Q: What surface of the target does the binder cover?

A: The target is the sensory rhodopsin transducer from Aromatoleum aromaticum, and the binder, a nanobody, covers a patch of its strands and neighbouring loops. All structures and binding outcomes here are computed, and none has been measured.

Q: These are the starting sequences, numbered sequentially along each chain, without an antibody scheme.

Target: MDPIGKRRWAIAEGYIPPSSPDASYELKSHEAACILNAGDRLAQIKITIFFTDREPAGPYLLTVPPRRTCHLRFDELDNPEPIPVNTPYSSVIESTVPVVVQHTRLDSRQAALALLTTIAYAD

Binder: QVQLVESGGGLVQPGGSLRLSCAASGFTVSRFLLAWFRQAPGKEREGVSWLSPSGRQRTYVDSVKDRFTISRHNANNTVYLQMNMLKPEDTAIYYCAALDPNAPFTDNYDNYYWGQGTQVTVSS

Predicted structure:
């Protein structure tokens, strides 16, 4: 029986807000993919970023150890290139083993803070 | 053509340290996913550590966590594995490996480039 999750995911929403000045790391505006590897094998992850008016960026590679989770901030992706802030994008996330992907965004530009989260689309 | 050449293996006593080096040519180490694998006698080859192309993410299997450190030196195009607190169960042939980000994923590691391996033996 395969571990929980799928090998192909998409997040059709993406936007990195500018950070609030002087915010702690946890409270700075960011966008994240939360990737759960509940299985017993290492997950190799490939991310491709799609834009409205240019060719995609990436691929971005990372790994998630077995029986672990990863909180990947999209604003920290920089190889091959950083993802621009204030720019809509979408992402496709591929994995060598089944994983579960959830999307979150914290927008801390206002004191009221805005947080959203969705489960990613699994194919 | 892509080449990976490991060095630095040898015989070491339990609790000792070794530093493995992997000289890369035909690609830039900061552009590929870098890895070390090992194969103990009679066992399947297993991944030990990975370093993302960004250099921001290091991953280790639990058996070596806090004892091994993967790193690279971009100017010399070299990958390293620092192995501390070595145990007899670390005895294996260690392979340097690299994955092109543009290569398709496979169910095994056929899409990696591989070095020839270097023997590490931990015994008293």
């Amino acid at each position: 029986m395969d571990p929980i999750g799928k090998r192909r995911w998409a997040i059709a929403e993406g936007y990195i807000p500018p950070s609030s000045p002087d915010a702690s790391y946890e409270l700075k505006s960011h966008e994240a993919a939360c990737i759960l590897n509940a299985g017993d094998r290492l997950a190799q992850i490939k991310i491709t970023i799609f834009f409205t008016d240019r060719e995609p960026a990436g691929p971005y590679l990372l790994t998630v150890p077995p029986r672990r989770t990863c909180h990947l901030r999209f604003d920290e992706l920089d190889n091959p290139e950083p993802i621009p802030v204030n720019t809509p994008y979408s992402s496709v996330i591929e994995s060598t083993v089944p994983v579960v992907v959830q999307h979150t965004r914290l927008d801390s530009r206002q004191a009221a803070l805005a947080l959203l989260t969705t489960i990613a689309y699994a194919d | 053509q892509v080449q990976l050449v490991e060095s630095g293996g040898g015989l070491v006593q339990p609790g000792g340290s070794l530093r493995l080096s992997c000289a890369a040519s035909g690609f830039t180490v900061s552009r590929f996913l870098l890895a070390w694998f090992r194969q103990a006698p009679g066992k399947e080859r297993e991944g030990v550590s990975w370093l993302s192309p960004s250099g921001r993410q290091r991953t280790y299997v639990d058996s070596v966590k806090d004892r091994f450190t993967i790193s690279r030196h971009n100017a010399n195009n070299t990958v390293y594995l620092q192995m501390n607190m070595l145990k007899p169960e670390d005895t294996a042939i260690y392979y340097c490996a690299a994955l092109d980000p543009n290569a398709p994923f496979t169910d095994n590691y056929d899409n990696y480039y591989w070095g020839q391996g270097t023997q590490v033996t931990v015994s008293s």

With this binder as the reference, what does W50Y/F105Q do?

A: The binder's Trp50, in CDR2, rests on target Leu42 and Thr63. Its Phe105, in CDR3, spreads over target Gln44 to Lys46, Leu61 and Glu94 to Thr96. Predicted binding is weaker. Tyr50 keeps the same partners, while Gln105 hydrogen-bonds to the Gln44 backbone but packs only against Lys46 and Thr96. Lost nonpolar coverage is a plausible cause.

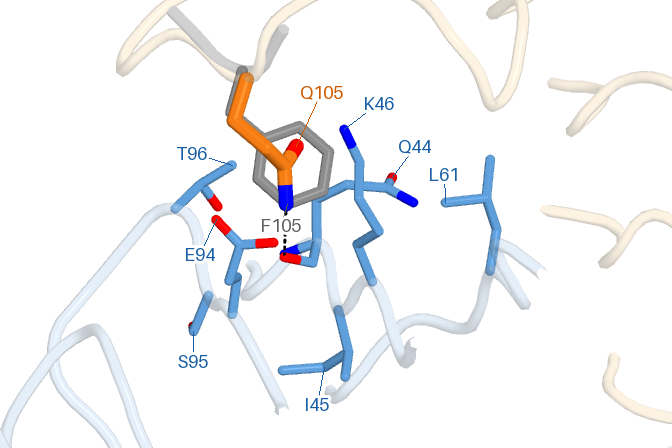
F105Q is shown near target Gln44, Lys46 and Thr96, with the old side chain gray, the new one orange and the target's residues blue. Dashes in these pictures mark polar contacts in a single prediction; the text counts only contacts that most of the models share.

Q: What about P101T/Y112K, both in CDR3?

A: Pro101 lies against target Pro59 and Leu61, and Tyr112 both touches and hydrogen-bonds to target Gln44. The pair is predicted to diminish binding sharply, leaving no reliable model of the complex. Losing proline's rigidity or tyrosine's flat ring could be responsible.

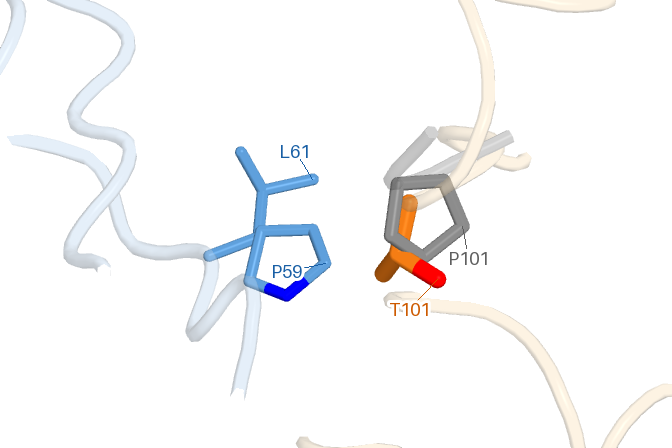
P101T is shown with target Pro59 and Leu61.

Q: And L33V/A103F?

A: Leu33, in CDR1, contacts target Leu61 and Thr63, while the backbone of Ala103, in CDR3, hydrogen-bonds to target Lys46. Predicted binding is much weaker, and the binder cannot be placed with confidence. Valine may be too short, or phenylalanine too bulky.

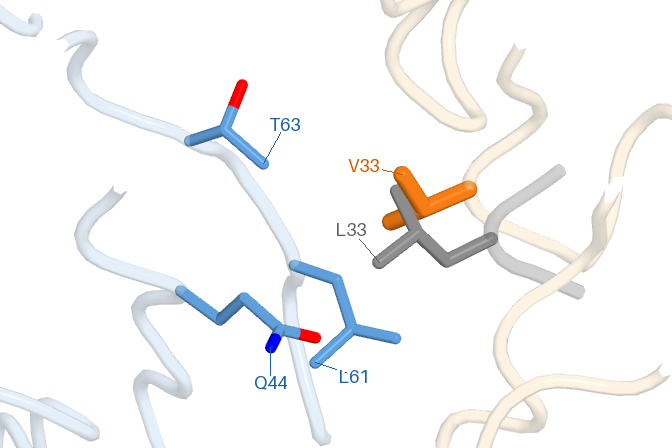
L33V is shown with target Gln44, Leu61 and Thr63.

Q: How does P53L/D107P fare?

A: Pro53, in CDR2, sits on target Leu61 and makes a backbone hydrogen bond to Asn79. Asp107, in CDR3, forms a salt bridge with target Arg7. This variant is predicted to diminish binding greatly, and its position is uncertain. Removing one proline and adding another could reshape both loops.

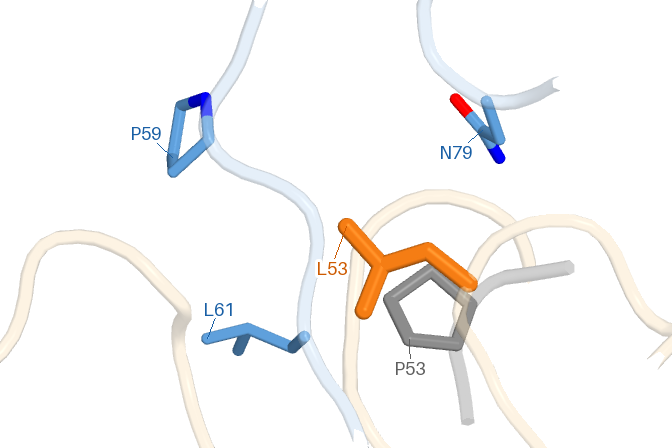
P53L is shown with target Pro59, Leu61 and Asn79.

Q: What does S30A do alone?

A: Ser30, in CDR1, hydrogen-bonds to target Asn79 through its backbone. Predicted binding is essentially unchanged. Alanine keeps that bond, so the serine hydroxyl seems dispensable.

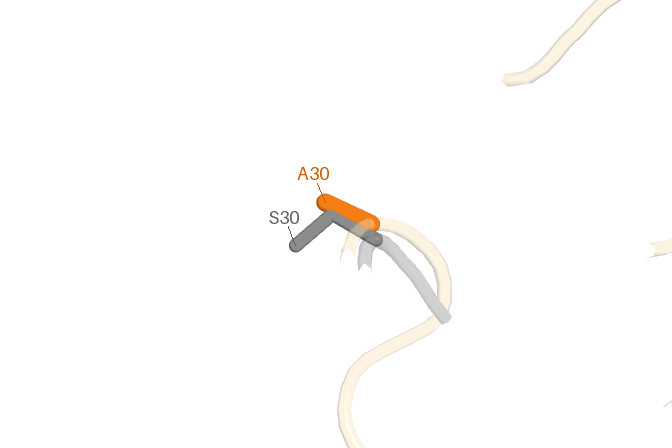
S30A is shown, with no target residue near enough to draw.

Q: And L99I?

A: Leu99, in CDR3, only grazes target Gln44 and Leu61. The mutation is predicted to diminish binding. Isoleucine grazes the same residues, so the contacts offer no explanation. Branching closer to the backbone might disturb the loop.

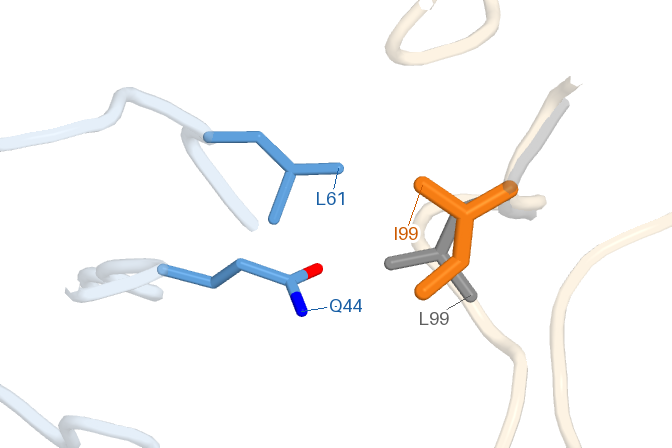
L99I is shown with target Gln44 and Leu61.

Q: What happens with V29F/N108D?

A: Neither Val29 in CDR1 nor Asn108 in CDR3 has a lasting contact with the target. Predicted binding is stronger, and this variant becomes the reference. The new residues also stay clear, but the binder's Arg31 now hydrogen-bonds to target Asn79 and the Pro59 backbone and lies against Pro80. Some packing on target Leu61 and Thr63 is lost. The benefit is probably indirect, perhaps through loop shape, and could come from either mutation.

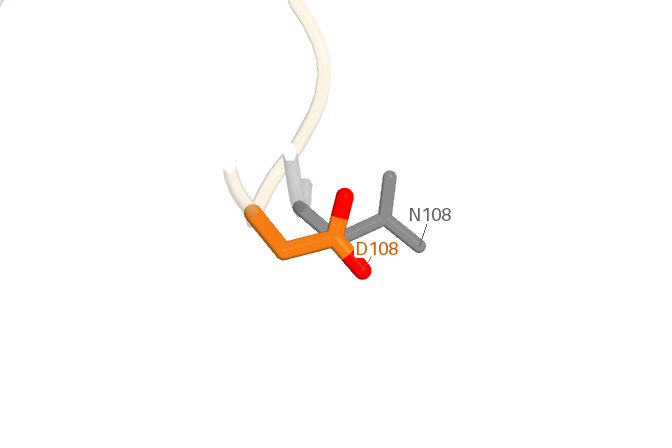
N108D is shown, with no target residue within drawing range.

Q: What does F105L/Y109P do to that reference?

A: Phe105 now covers target Gln44 to Lys46 and Glu94 to Thr96, while Tyr109, also in CDR3, brushes target Leu42 and Gln44. Predicted binding stays about level, so neither mutation is kept. Leu105 retains that patch except Ile45, suggesting that an aromatic ring is optional. Pro109 makes no regular contact, and the binder's Asp107 switches from target Arg7 to Arg41.

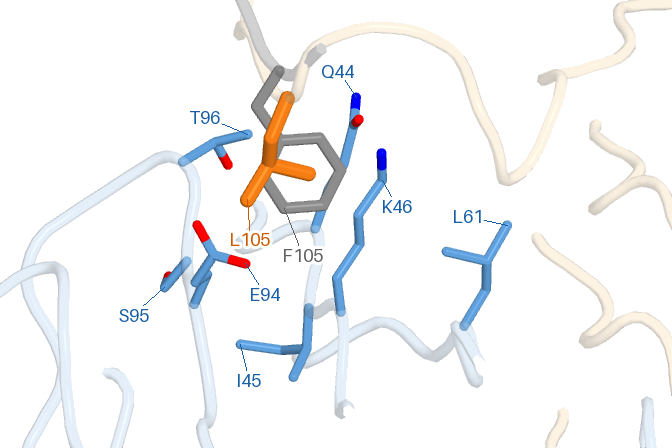
F105L is shown with target Gln44 to Lys46, Leu61 and Glu94 to Thr96.

Q: What about S30W?

A: Ser30 still offers only its backbone bond to target Asn79. The mutation is predicted to boost binding and joins the reference. Trp30 preserves the bond and lays its side chain against Asn79 and Pro80. The broad ring probably buries loop surface that serine and alanine cannot reach.

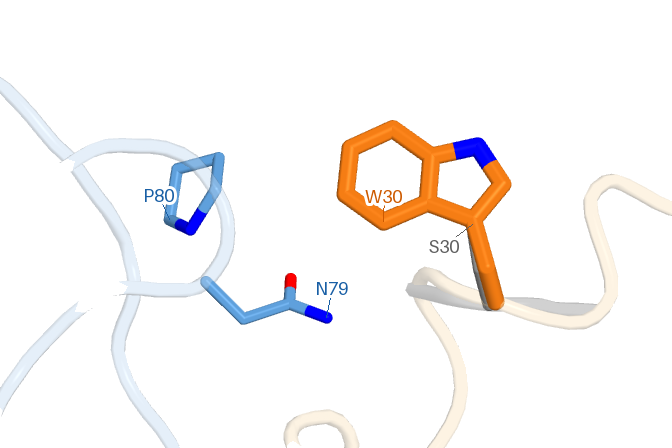
S30W is shown with target Asn79 and Pro80.

Q: And P53D/F105H?

A: Pro53 rests on target Leu61 and Asn79, and Phe105 covers its strand patch around target Lys46. Predicted binding is far weaker. Asp53 adds hydrogen bonding to the Leu61 backbone, and His105 to the Gln44 backbone. However, His105 leaves Glu94 and Ser95, and the binder loses its Trp30 contact with Pro80, Ala103 bond to Lys46 and Asp107 salt bridge. Burying polar groups may cost more than the new bonds repay.

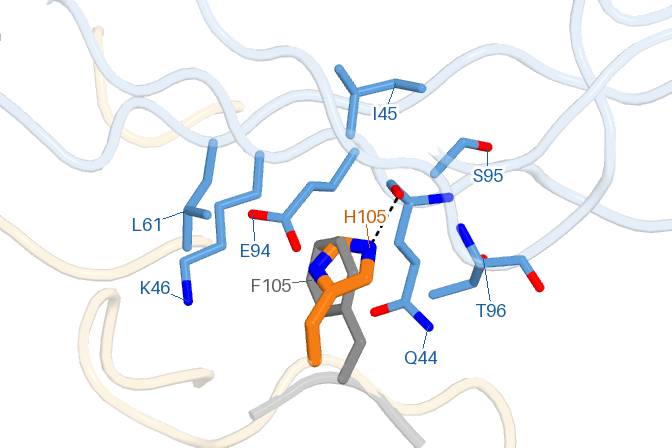
F105H is shown with target Gln44 to Lys46, Leu61 and Glu94 to Thr96.

Q: How does W30S/Q57N compare?

A: Trp30 lies on target Asn79 and Pro80. Gln57, in CDR2, touches target Leu62 and hydrogen-bonds to the Thr63 backbone. Predicted binding is much the same, and the reference stands. Ser30 gives up the ring's packing, while the shorter Asn57 also bonds to the Thr63 side chain. Since tryptophan helped on its own, asparagine may be offsetting its loss.

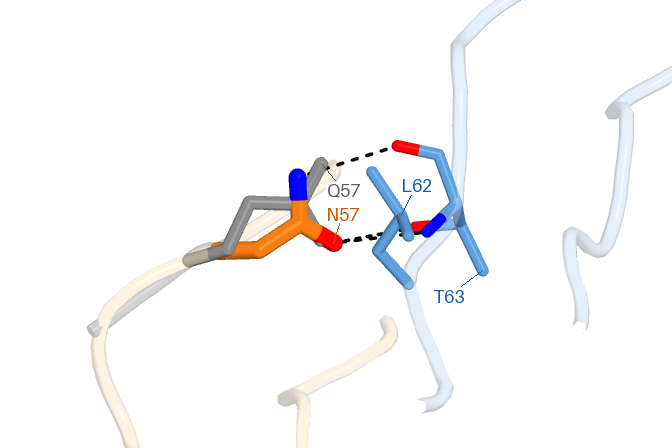
Q57N is shown with target Leu62 and Thr63.

Q: What about P101G/F105W?

A: Pro101 contacts target Leu61, and Phe105 spans target Gln44 to Lys46 and Glu94 to Thr96. The pair is predicted to diminish binding substantially. Gly101 hardly reaches the target, and Trp105 gains Leu61 but leaves Ile45, Glu94 and Ser95. The hydrogen bonds from the binder's Arg31 and Ala103 disappear. A looser loop, an oversized ring or both may unsettle the fit.

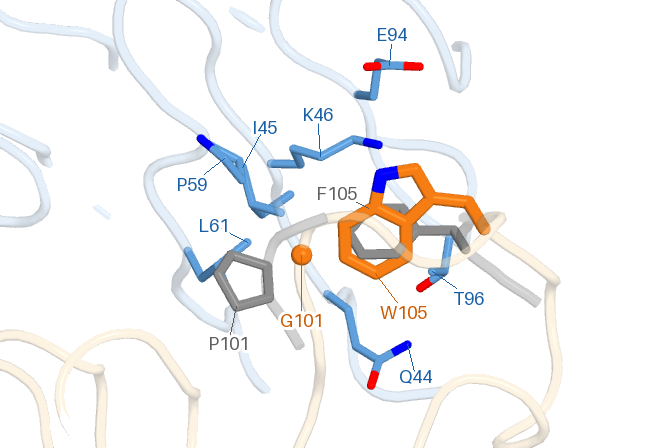
F105W and P101G are shown with target residues including Lys46, Pro59, Leu61 and Thr96.

Q: And P104E/Y109V, in CDR3?

A: Pro104 skims target Lys46, and Tyr109 now leans on target Gln44. Predicted binding holds roughly steady, and neither mutation is retained. Glu104 forms no salt bridge with Lys46 despite its opposite charge, and Val109 loses contact. Both positions appear peripheral.

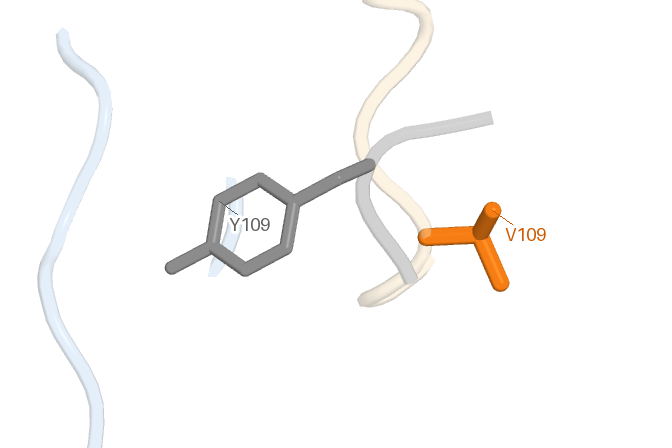
Y109V is shown with the old binder overlaid on the new pose and no target residue near enough to draw.

Q: What does Q57N/F105L do?

A: Gln57 meets target Leu62 and the Thr63 backbone, while Phe105 occupies its patch around target Lys46. Together the mutations are predicted to boost binding, and both enter the reference. Asn57 again bonds to the side chain and backbone of Thr63, and Leu105 covers Gln44 to Lys46 and Thr96. The binder's Thr59 gains a bond to the Thr63 backbone and its Thr106 one to Gln44, though Asp107 loses Arg7. Smaller side chains may let the loops settle closer, but their separate contributions are uncertain.

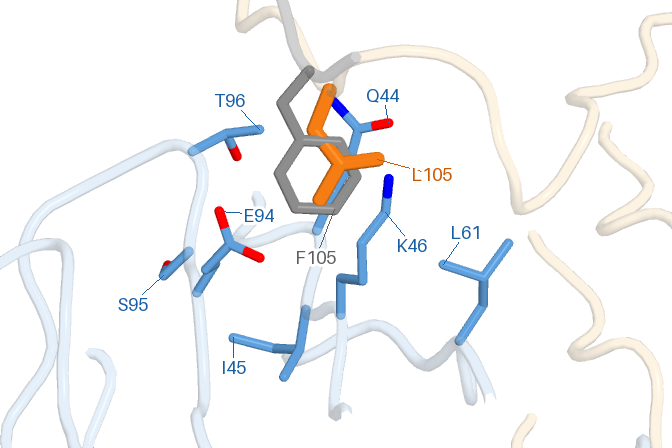
F105L is shown beside target Gln44 to Lys46, Leu61 and Glu94 to Thr96.

Q: How about R31W/L105N?

A: Arg31, in CDR1, hydrogen-bonds to target Asn79 and the Pro59 backbone and touches Pro80. Leu105 covers target Gln44 to Lys46 and Thr96. Predicted binding is much weaker, with no dependable placement of the binder. Tryptophan probably cannot reproduce arginine's bonds, and asparagine offers little nonpolar surface, so either could contribute.

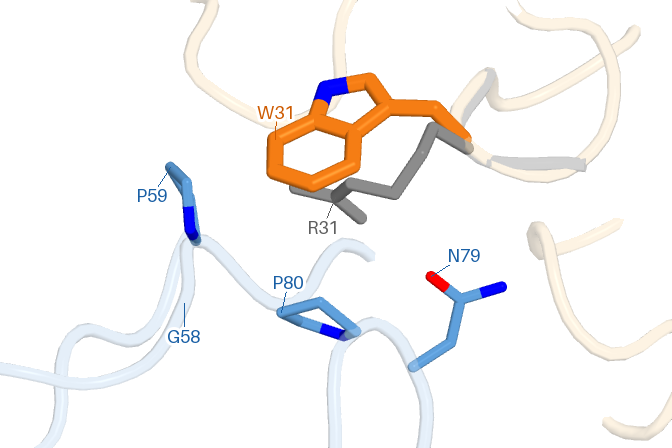
R31W is shown with target Gly58, Pro59, Asn79 and Pro80, the variant overlaid on the earlier design's pose.

Q: And P53D/T106V?

A: Pro53 sits against target Leu61 and Asn79, and Thr106, in CDR3, bonds to target Gln44 through its backbone. Predicted binding is weaker. Val106 keeps that bond and Asp53 adds one to the Leu61 backbone, while the binder's Leu105 slips off Ile45. Both variants carrying Asp53 lose ground, hinting that a charge beside Leu61, or the loss of proline's rigidity, is costly.

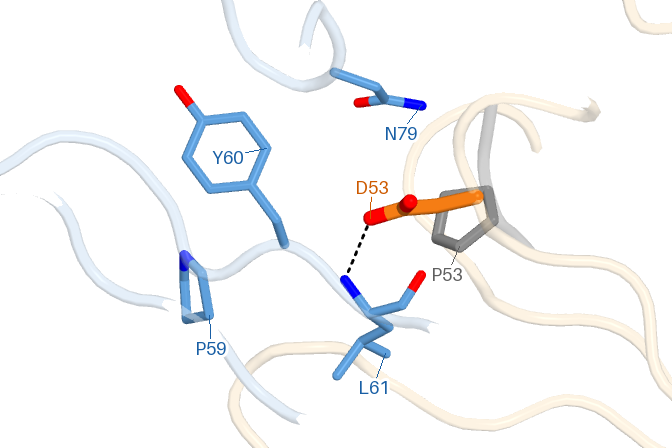
P53D is shown with target Pro59, Tyr60, Leu61 and Asn79.

Q: What happens with R31L/Y109T?

A: Arg31 links target Pro59, Asn79 and Pro80, and Tyr109 rests on target Gln44. This variant is predicted to diminish binding. Leu31 keeps only the Pro80 contact, and Thr109 leaves the target. Earlier variants tolerate replacing Tyr109, so the lost arginine hydrogen bonds are the likelier cause.

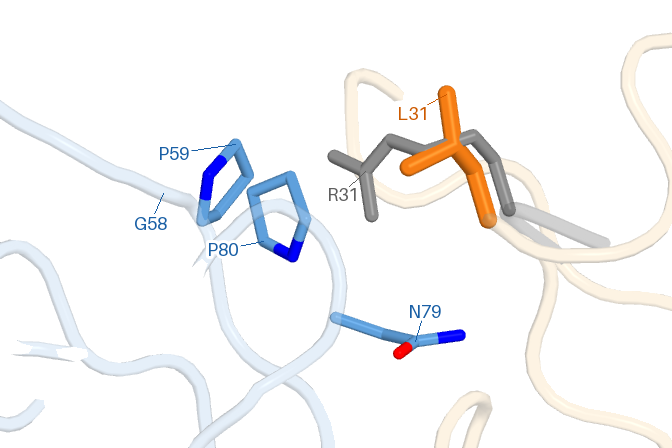
R31L is shown with target Gly58, Pro59, Asn79 and Pro80.

Q: Which design is best overall?

A: The one carrying V29F/S30W/Q57N/F105L/N108D. Its predicted binding is much stronger than the starting binder's, and its interface is confidently modelled.

Final binder: QVQLVESGGGLVQPGGSLRLSCAASGFTFWRFLLAWFRQAPGKEREGVSWLSPSGRNRTYVDSVKDRFTISRHNANNTVYLQMNMLKPEDTAIYYCAALDPNAPLTDDYDNYYWGQGTQVTVSS

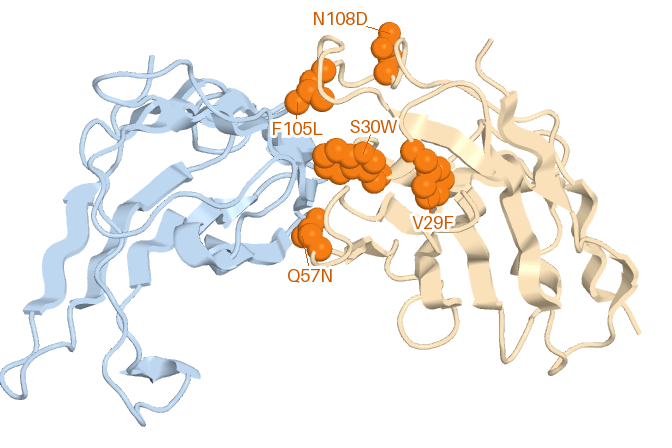
The final complex is shown with the target pale blue, the binder pale orange and the side chains that differ from the start as orange spheres.

Q: What does this target want from a binder?

A: At the target's Asn79 and Pro80, the predictions favor a broad ring at binder position 30, with Arg31 hydrogen-bonding alongside. Along target Leu61 to Thr63, they favor nonpolar packing from Leu33, Trp50, Pro53 and Pro101, plus a short amide at 57 and Thr59 for hydrogen bonds. Around target Gln44 to Lys46, they favor a medium-sized hydrophobic residue such as leucine at 105, flanked by backbone bonds from 103 and 106, with Tyr112 on Gln44. The binder's Arg56, Asp62 and Asp107 add salt bridges to target Asp78, Arg68 and Arg41.

Away from the interface, the predictions support Phe29 and Asp108 as a pair, while positions 104 and 109 look tolerant. They argue against isoleucine at 99 and, less firmly because those mutations come in pairs, against replacing Arg31, Pro53 or Pro101, or putting a polar residue or tryptophan at 105.